# Reading a nanobody interface with BolA

The target is the cell division protein BolA from Pseudomonadota.

Target sequence: MSVQSTIENKLNEALKPAFLEVVNESHQHAGHAHGSTDSHFKAVIVSSAFDGVGMVARHQHVYKILAEMMNNPIHALVLKTYTAEEWQKQQG

Starting nanobody, numbered sequentially along the chain: QVQLVESGGGLVQAGGSLRLSCAASGRTFSIYFMGWFRQAPGKEREFVAVVLWDTDDTDYAHSVKGRFTISRDNAKNTVYLQMNSLKPEDTAVYYCAVAILTFFEMLYKYWGQGTQVTVSS

Predicted structure:
Amino acid sequence: MSVQSTIENKLNEALKPAFLEVVNESHQHAGHAHGSTDSHFKAVIVSSAFDGVGMVARHQHVYKILAEMMNNPIHALVLKTYTAEEWQKQQG
Amino acid sequence: QVQLVESGGGLVQAGGSLRLSCAASGRTFSIYFMGWFRQAPGKEREFVAVVLWDTDDTDYAHSVKGRFTISRDNAKNTVYLQMNSLKPEDTAVYYCAVAILTFFEMLYKYWGQGTQVTVSS
């Protein structure tokens, strides 16, 4: 199973998102000291698990879900977290 | 090691405005969130506002939303809190705080000494 698919599976199980996009951005860092395959990711997560939850707590929660993958192999992770209401407003 | 220095506190009448500043120095490349908490006498420290360092995404406590605005100057490693329409219940010591990601655990690790804001009726 790929690193990206493993991230998707963990987030789907823990947060049951209405929308999930995981992007492998490692190619933008190839040729740097820590730029390698499957090292840099971006995730956009829309979930009701974030209802009433502040941004810092949402990020803490995601890092806990992915804790065992951080630095093995994920070096960097950029997060965008939304409730369904927030997501609808951004698209409107 | 990140050091935080707050400034801009003071005494203001209700309805007035103040702008707080917090300058970060040291290992500032590790900043993940930077923001403000406050603590009134006899109360627990509470969240006020935060900015996500990489994306400029912001969040606010419900009690200050629409009145307070957090912004940042990355060149100076500084955040600002513009506080408008101040109320006596905004009276508190305001603390600047930085969250870092250490060993893939995110924690508010660095805190300023605080700056007093007093809003008189």

All structures and binding changes here are computed predictions, not laboratory measurements.

## The binder's loops and the target's helical face

What does Y32R + T58V + F104W do, with swaps across CDR1, CDR2 and CDR3?

Result: Predicted affinity is lower. The binder's Y32 hydrogen-bonds to and rests against target H59 and Y63, whereas arginine holds no lasting contact. Position 58 still grazes target M55. Unlike F104, tryptophan engages target Y63, M70, N71 and H75, but the pose shifts, and binder V50 and D59 lose contacts. The starting design remains the parent sequence.

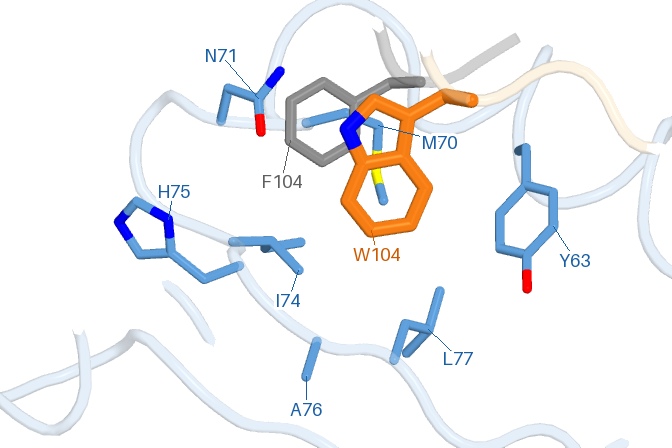
F104W near target Y63, M70, N71 and H75, with the old side chain gray, the new one orange and target residues blue. Dashes in these pictures mark polar contacts in a single prediction; some don't hold up in repeat predictions, and the text doesn't count them.

How does the mutant Y32M + L52V + Y108I fare?

Result: It is predicted to diminish binding sharply and is dropped. In the parent sequence, Y32 and L52 meet target H59, and Y108 covers target V56. The mutant has no reliable placement, so its contacts cannot be read, nor can one swap be blamed.

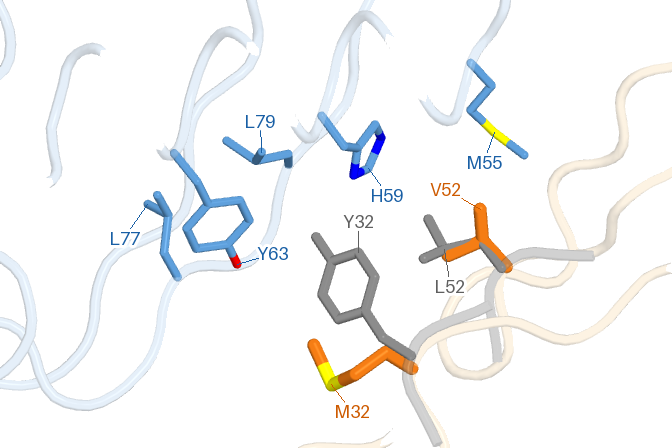
Y32M + L52V, laid onto the parent's pose, near target M55, H59 and Y63.

What happens with Y108F alone, in CDR3?

Result: Predicted affinity is higher, and this becomes the parent sequence. Both rings lie against target V56. Phenylalanine lacks only the hydroxyl, and may better suit that nonpolar neighbor.

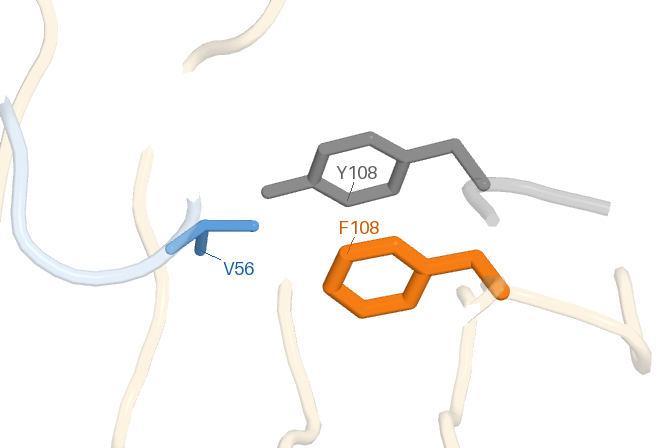
Y108F beside target V56.

What follows from Y32T in CDR1?

Result: The mutant scores below the parent sequence and is set aside. Tyrosine contacts target H59 and Y63 and hydrogen-bonds to the histidine. Threonine also has a hydroxyl, but keeps no stable contact, perhaps because it is short and polar.

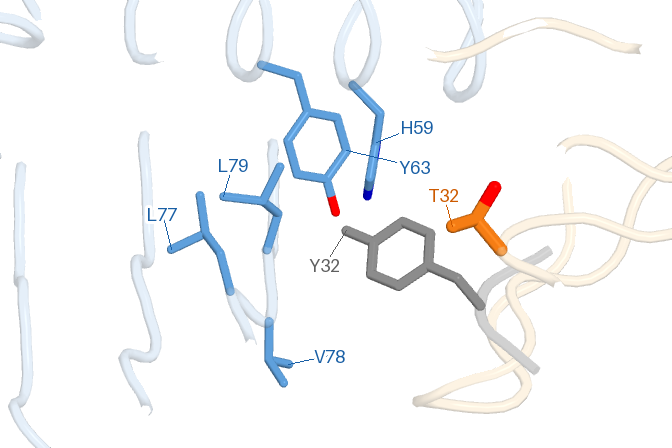
Y32T near target H59 and Y63.

What is the effect of F104G in CDR3?

Result: It is predicted to boost binding and is carried forward. In this parent, F104 leans on M70 in a target loop, while glycine only brushes target Y63, A67 and M70. Contacts do not explain the gain, though glycine's flexibility might let CDR3 settle more comfortably.

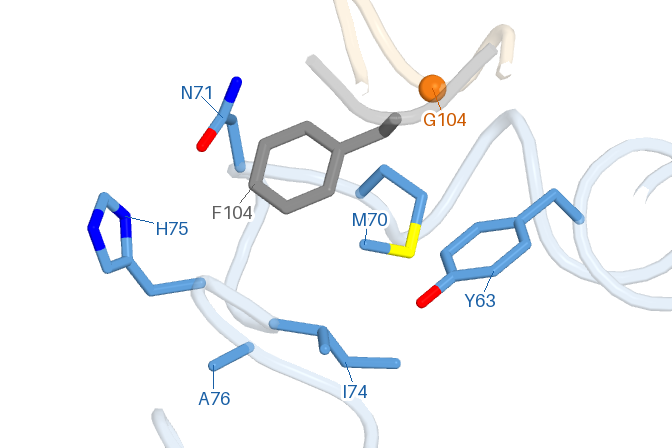
F104G near target Y63, M70 and N71.

How does Y32I compare with the parent sequence?

Result: Predicted affinity is about level, so tyrosine stays. Isoleucine gives up the hydrogen bonds to target H59 and Y63 but still touches the Y63 ring. Binder D54 gains contact with target V78, and binder M106 with target V56 and Y63, which may compensate.

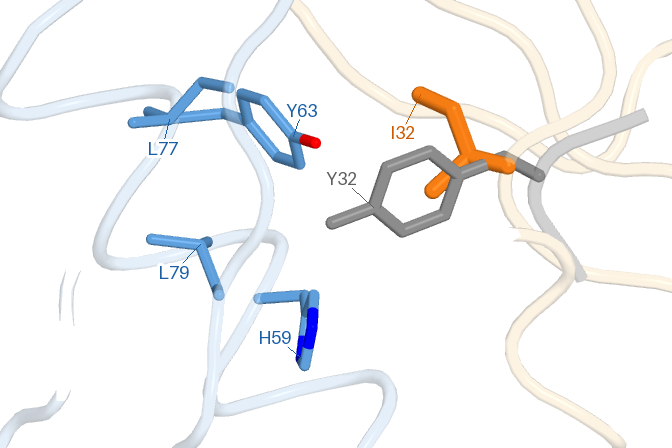
Y32I near target H59 and Y63.

## Around target M55 and H59

What does D54Y + T58A + D59G do in CDR2?

Result: This mutant scores far below the parent sequence and is discarded. Position 54 loses its faint touch on target V78, and position 58 remains marginal. Binder D59 nestles against target M55 and hydrogen-bonds to its backbone, whereas glycine merely skims it. Binder T55 also leaves target K80. The missing hydrogen bond is a plausible cause, but D59G is not tested alone.

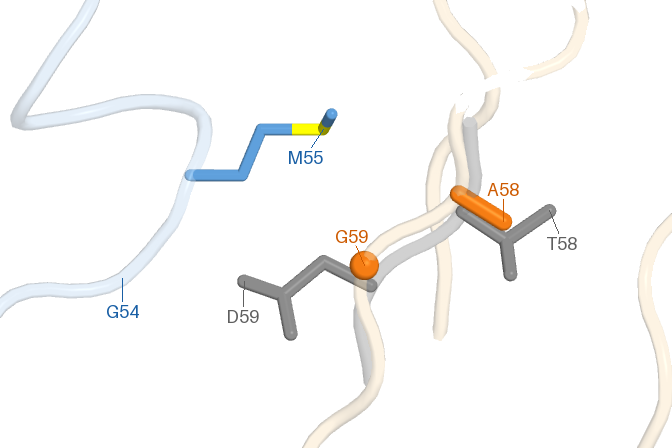
D59G + T58A beside target G54 and M55.

What comes of F33S in CDR1?

Result: Predicted affinity is much lower, and F33 is retained. Its ring spans M55, V56 and H59 on the target helix. With small, polar serine there, no dependable pose emerges, suggesting that this broad hydrophobic contact anchors the interface.

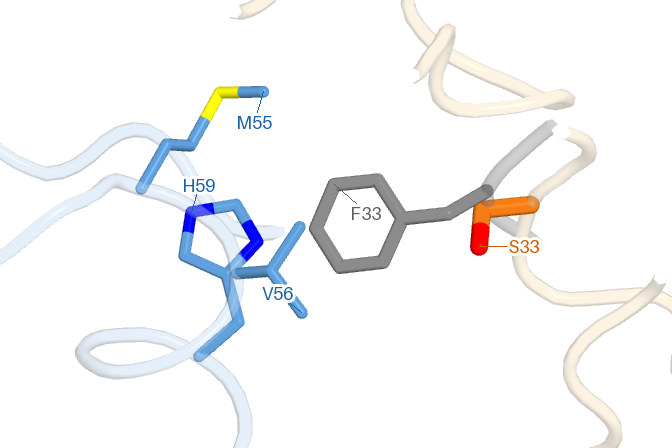
F33S facing target M55, V56 and H59.

How does Y32D + D59L + M106N perform?

Result: The combination is predicted to diminish binding severely and is not kept. It replaces the binder's partners for target H59 and Y63 (Y32), M55 (D59), and H59 and Q60 (M106). Each swap changes polarity substantially, but the mutant's placement is too uncertain to show what breaks.

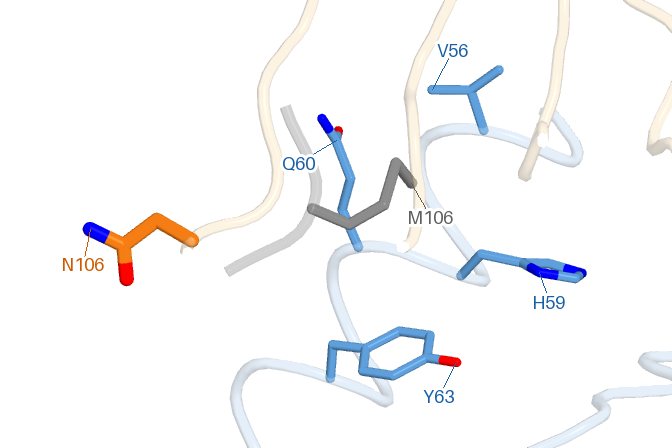
M106N, laid onto the parent's pose, near target H59, Q60 and Y63.

## CDR2, CDR3 and the target's helix and strand

What about D54I in CDR2?

Result: The mutant scores above the parent sequence and replaces it. Both residues only graze V78 on the target strand. Isoleucine is a natural neighbor for valine, but the contacts offer no clear explanation.

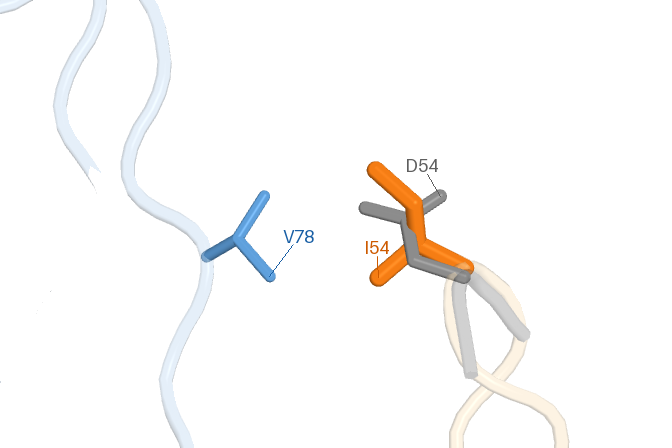
D54I near target V78.

What does E105N do in CDR3?

Result: Predicted affinity is essentially unchanged, and the parent sequence stands. Neither glutamate nor asparagine holds on to the target, so the charge appears to matter little here.

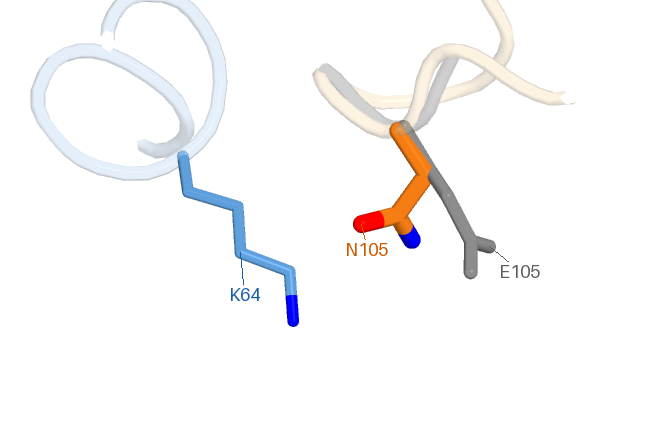
E105N near target K64.

How does I100D + E105N + M106L, all in CDR3, turn out?

Result: Predicted affinity is higher, and the parent sequence takes on all three swaps. Position 100 stays clear of the target, while N105 now brushes target Q60 and Y63. Leucine at 106 keeps methionine's contact with target H59 and its backbone hydrogen bond to Q60, but lies against Y63 instead of Q60.

Elsewhere, binder Y32 trades its hydrogen bond to target Y63 for one to the L79 backbone. Binder L101 reaches target A76, the backbone of binder T102 bonds to target N71, and binder L52 leaves target M55 and H59. The interface seems to reseat, and no single swap can take the credit.

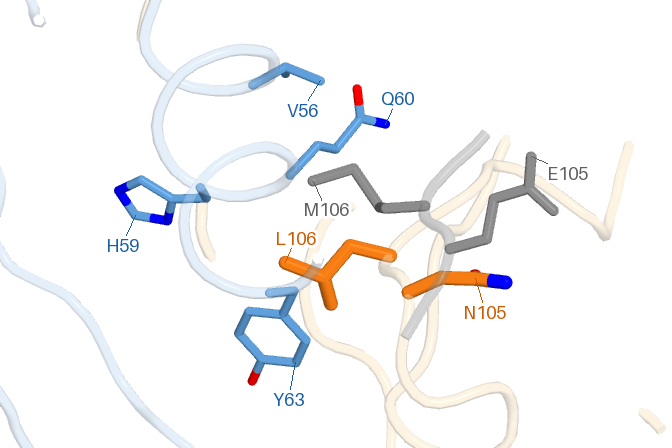
M106L + E105N near target H59, Q60 and Y63.

What is the effect of T58S in CDR2?

Result: The mutant scores about even with the parent sequence, which keeps threonine. Either residue sits at the fringe of target M55, so the methyl group probably contributes little.

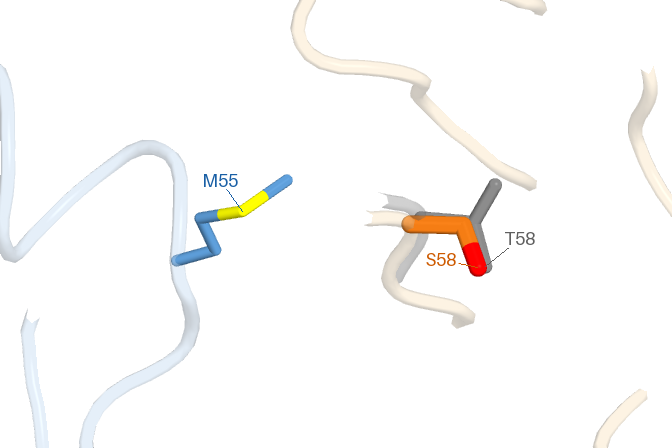
T58S near target M55.

What happens when I54D restores the original aspartate?

Result: Predicted affinity hardly moves, and isoleucine stays. In this background both side chains rest against target V78. The earlier advantage of isoleucine therefore seems to depend on the rest of the binder.

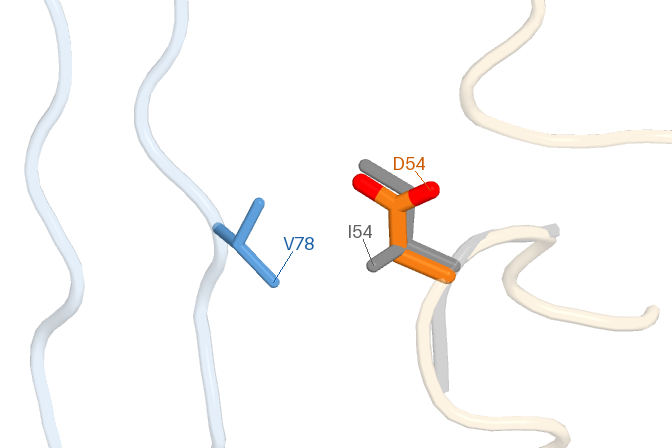
I54D beside target V78.

How does D57W in CDR2 fare?

Result: It is predicted to diminish binding and is rejected. Binder D57 forms a salt bridge with target K80. Tryptophan lies against target K80 and Y82 but cannot pair with the charge. Binder T55 also loses K80, although binder L52 regains target M55. The added surface apparently does not repay the lost salt bridge.

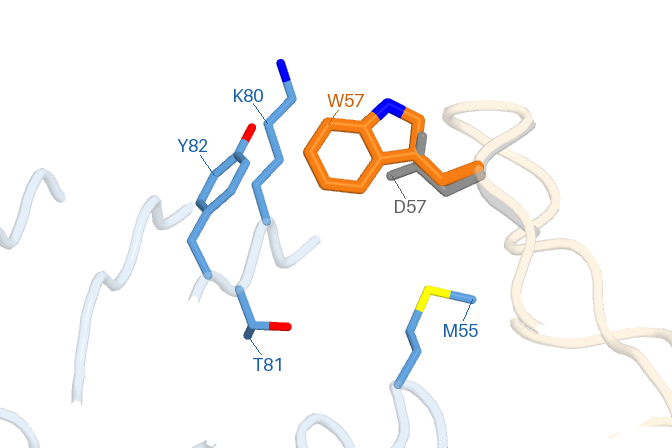
D57W near target K80 and Y82.

## CDR1 beside target H59 and Y63

What does Y32L do?

Result: The mutant scores far below the parent sequence, so tyrosine remains. Here Y32 rests against target H59 and hydrogen-bonds to both it and the L79 backbone. Leucine touches only target Y63. The binder's L101 and T102 lose target A76 and N71, despite gains by its L52 and L106. Since isoleucine was tolerated earlier, tyrosine may matter more in the reseated interface, though the two replacements also differ in shape.

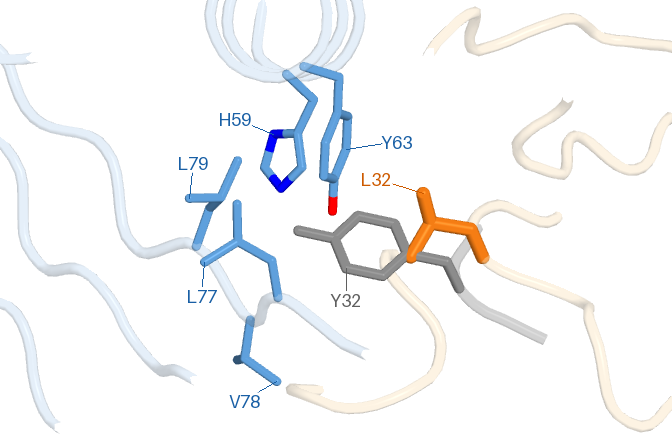
Y32L near target H59, Y63 and L79.

## What BolA wants from a binder

The best design carries D54I + I100D + F104G + E105N + M106L + Y108F. Its predicted affinity is far higher than the starting nanobody's, and its interface is modelled with confidence.

Final sequence: QVQLVESGGGLVQAGGSLRLSCAASGRTFSIYFMGWFRQAPGKEREFVAVVLWITDDTDYAHSVKGRFTISRDNAKNTVYLQMNSLKPEDTAVYYCAVADLTFGNLLFKYWGQGTQVTVSS

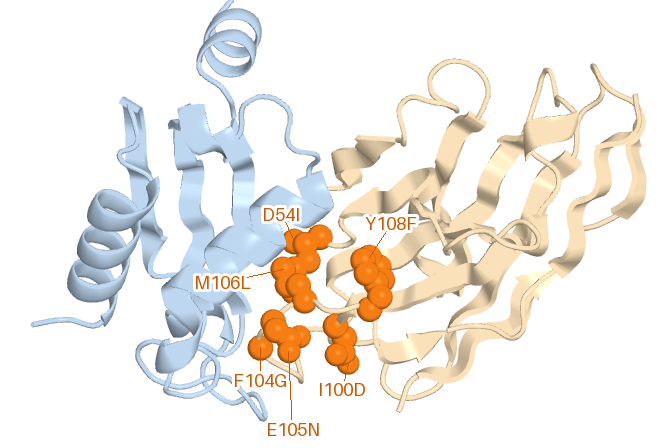
The final complex, with the target pale blue, the binder pale orange and side chains that differ from the start as orange spheres.

The predictions favor hydrophobic cover for the target helix: the binder's F33 across M55, V56 and H59, its V50 and F108 against V56, and its L101 and L106 at Y63. They also favor well-placed polar partners. Binder Y32 links target H59 to the L79 backbone, binder D57 pairs with target K80, and binder D59 bonds to the target M55 backbone, though position 59 is never varied alone. The backbones of binder T102 and L106 bond to target N71 and Q60.

Glycine is favored over phenylalanine at binder position 104, while 54, 58 and 105 tolerate the modest alternatives tried singly. The predictions argue against a small polar residue at 33, replacing tyrosine at 32, and trading the charge at 57 for aromatic bulk.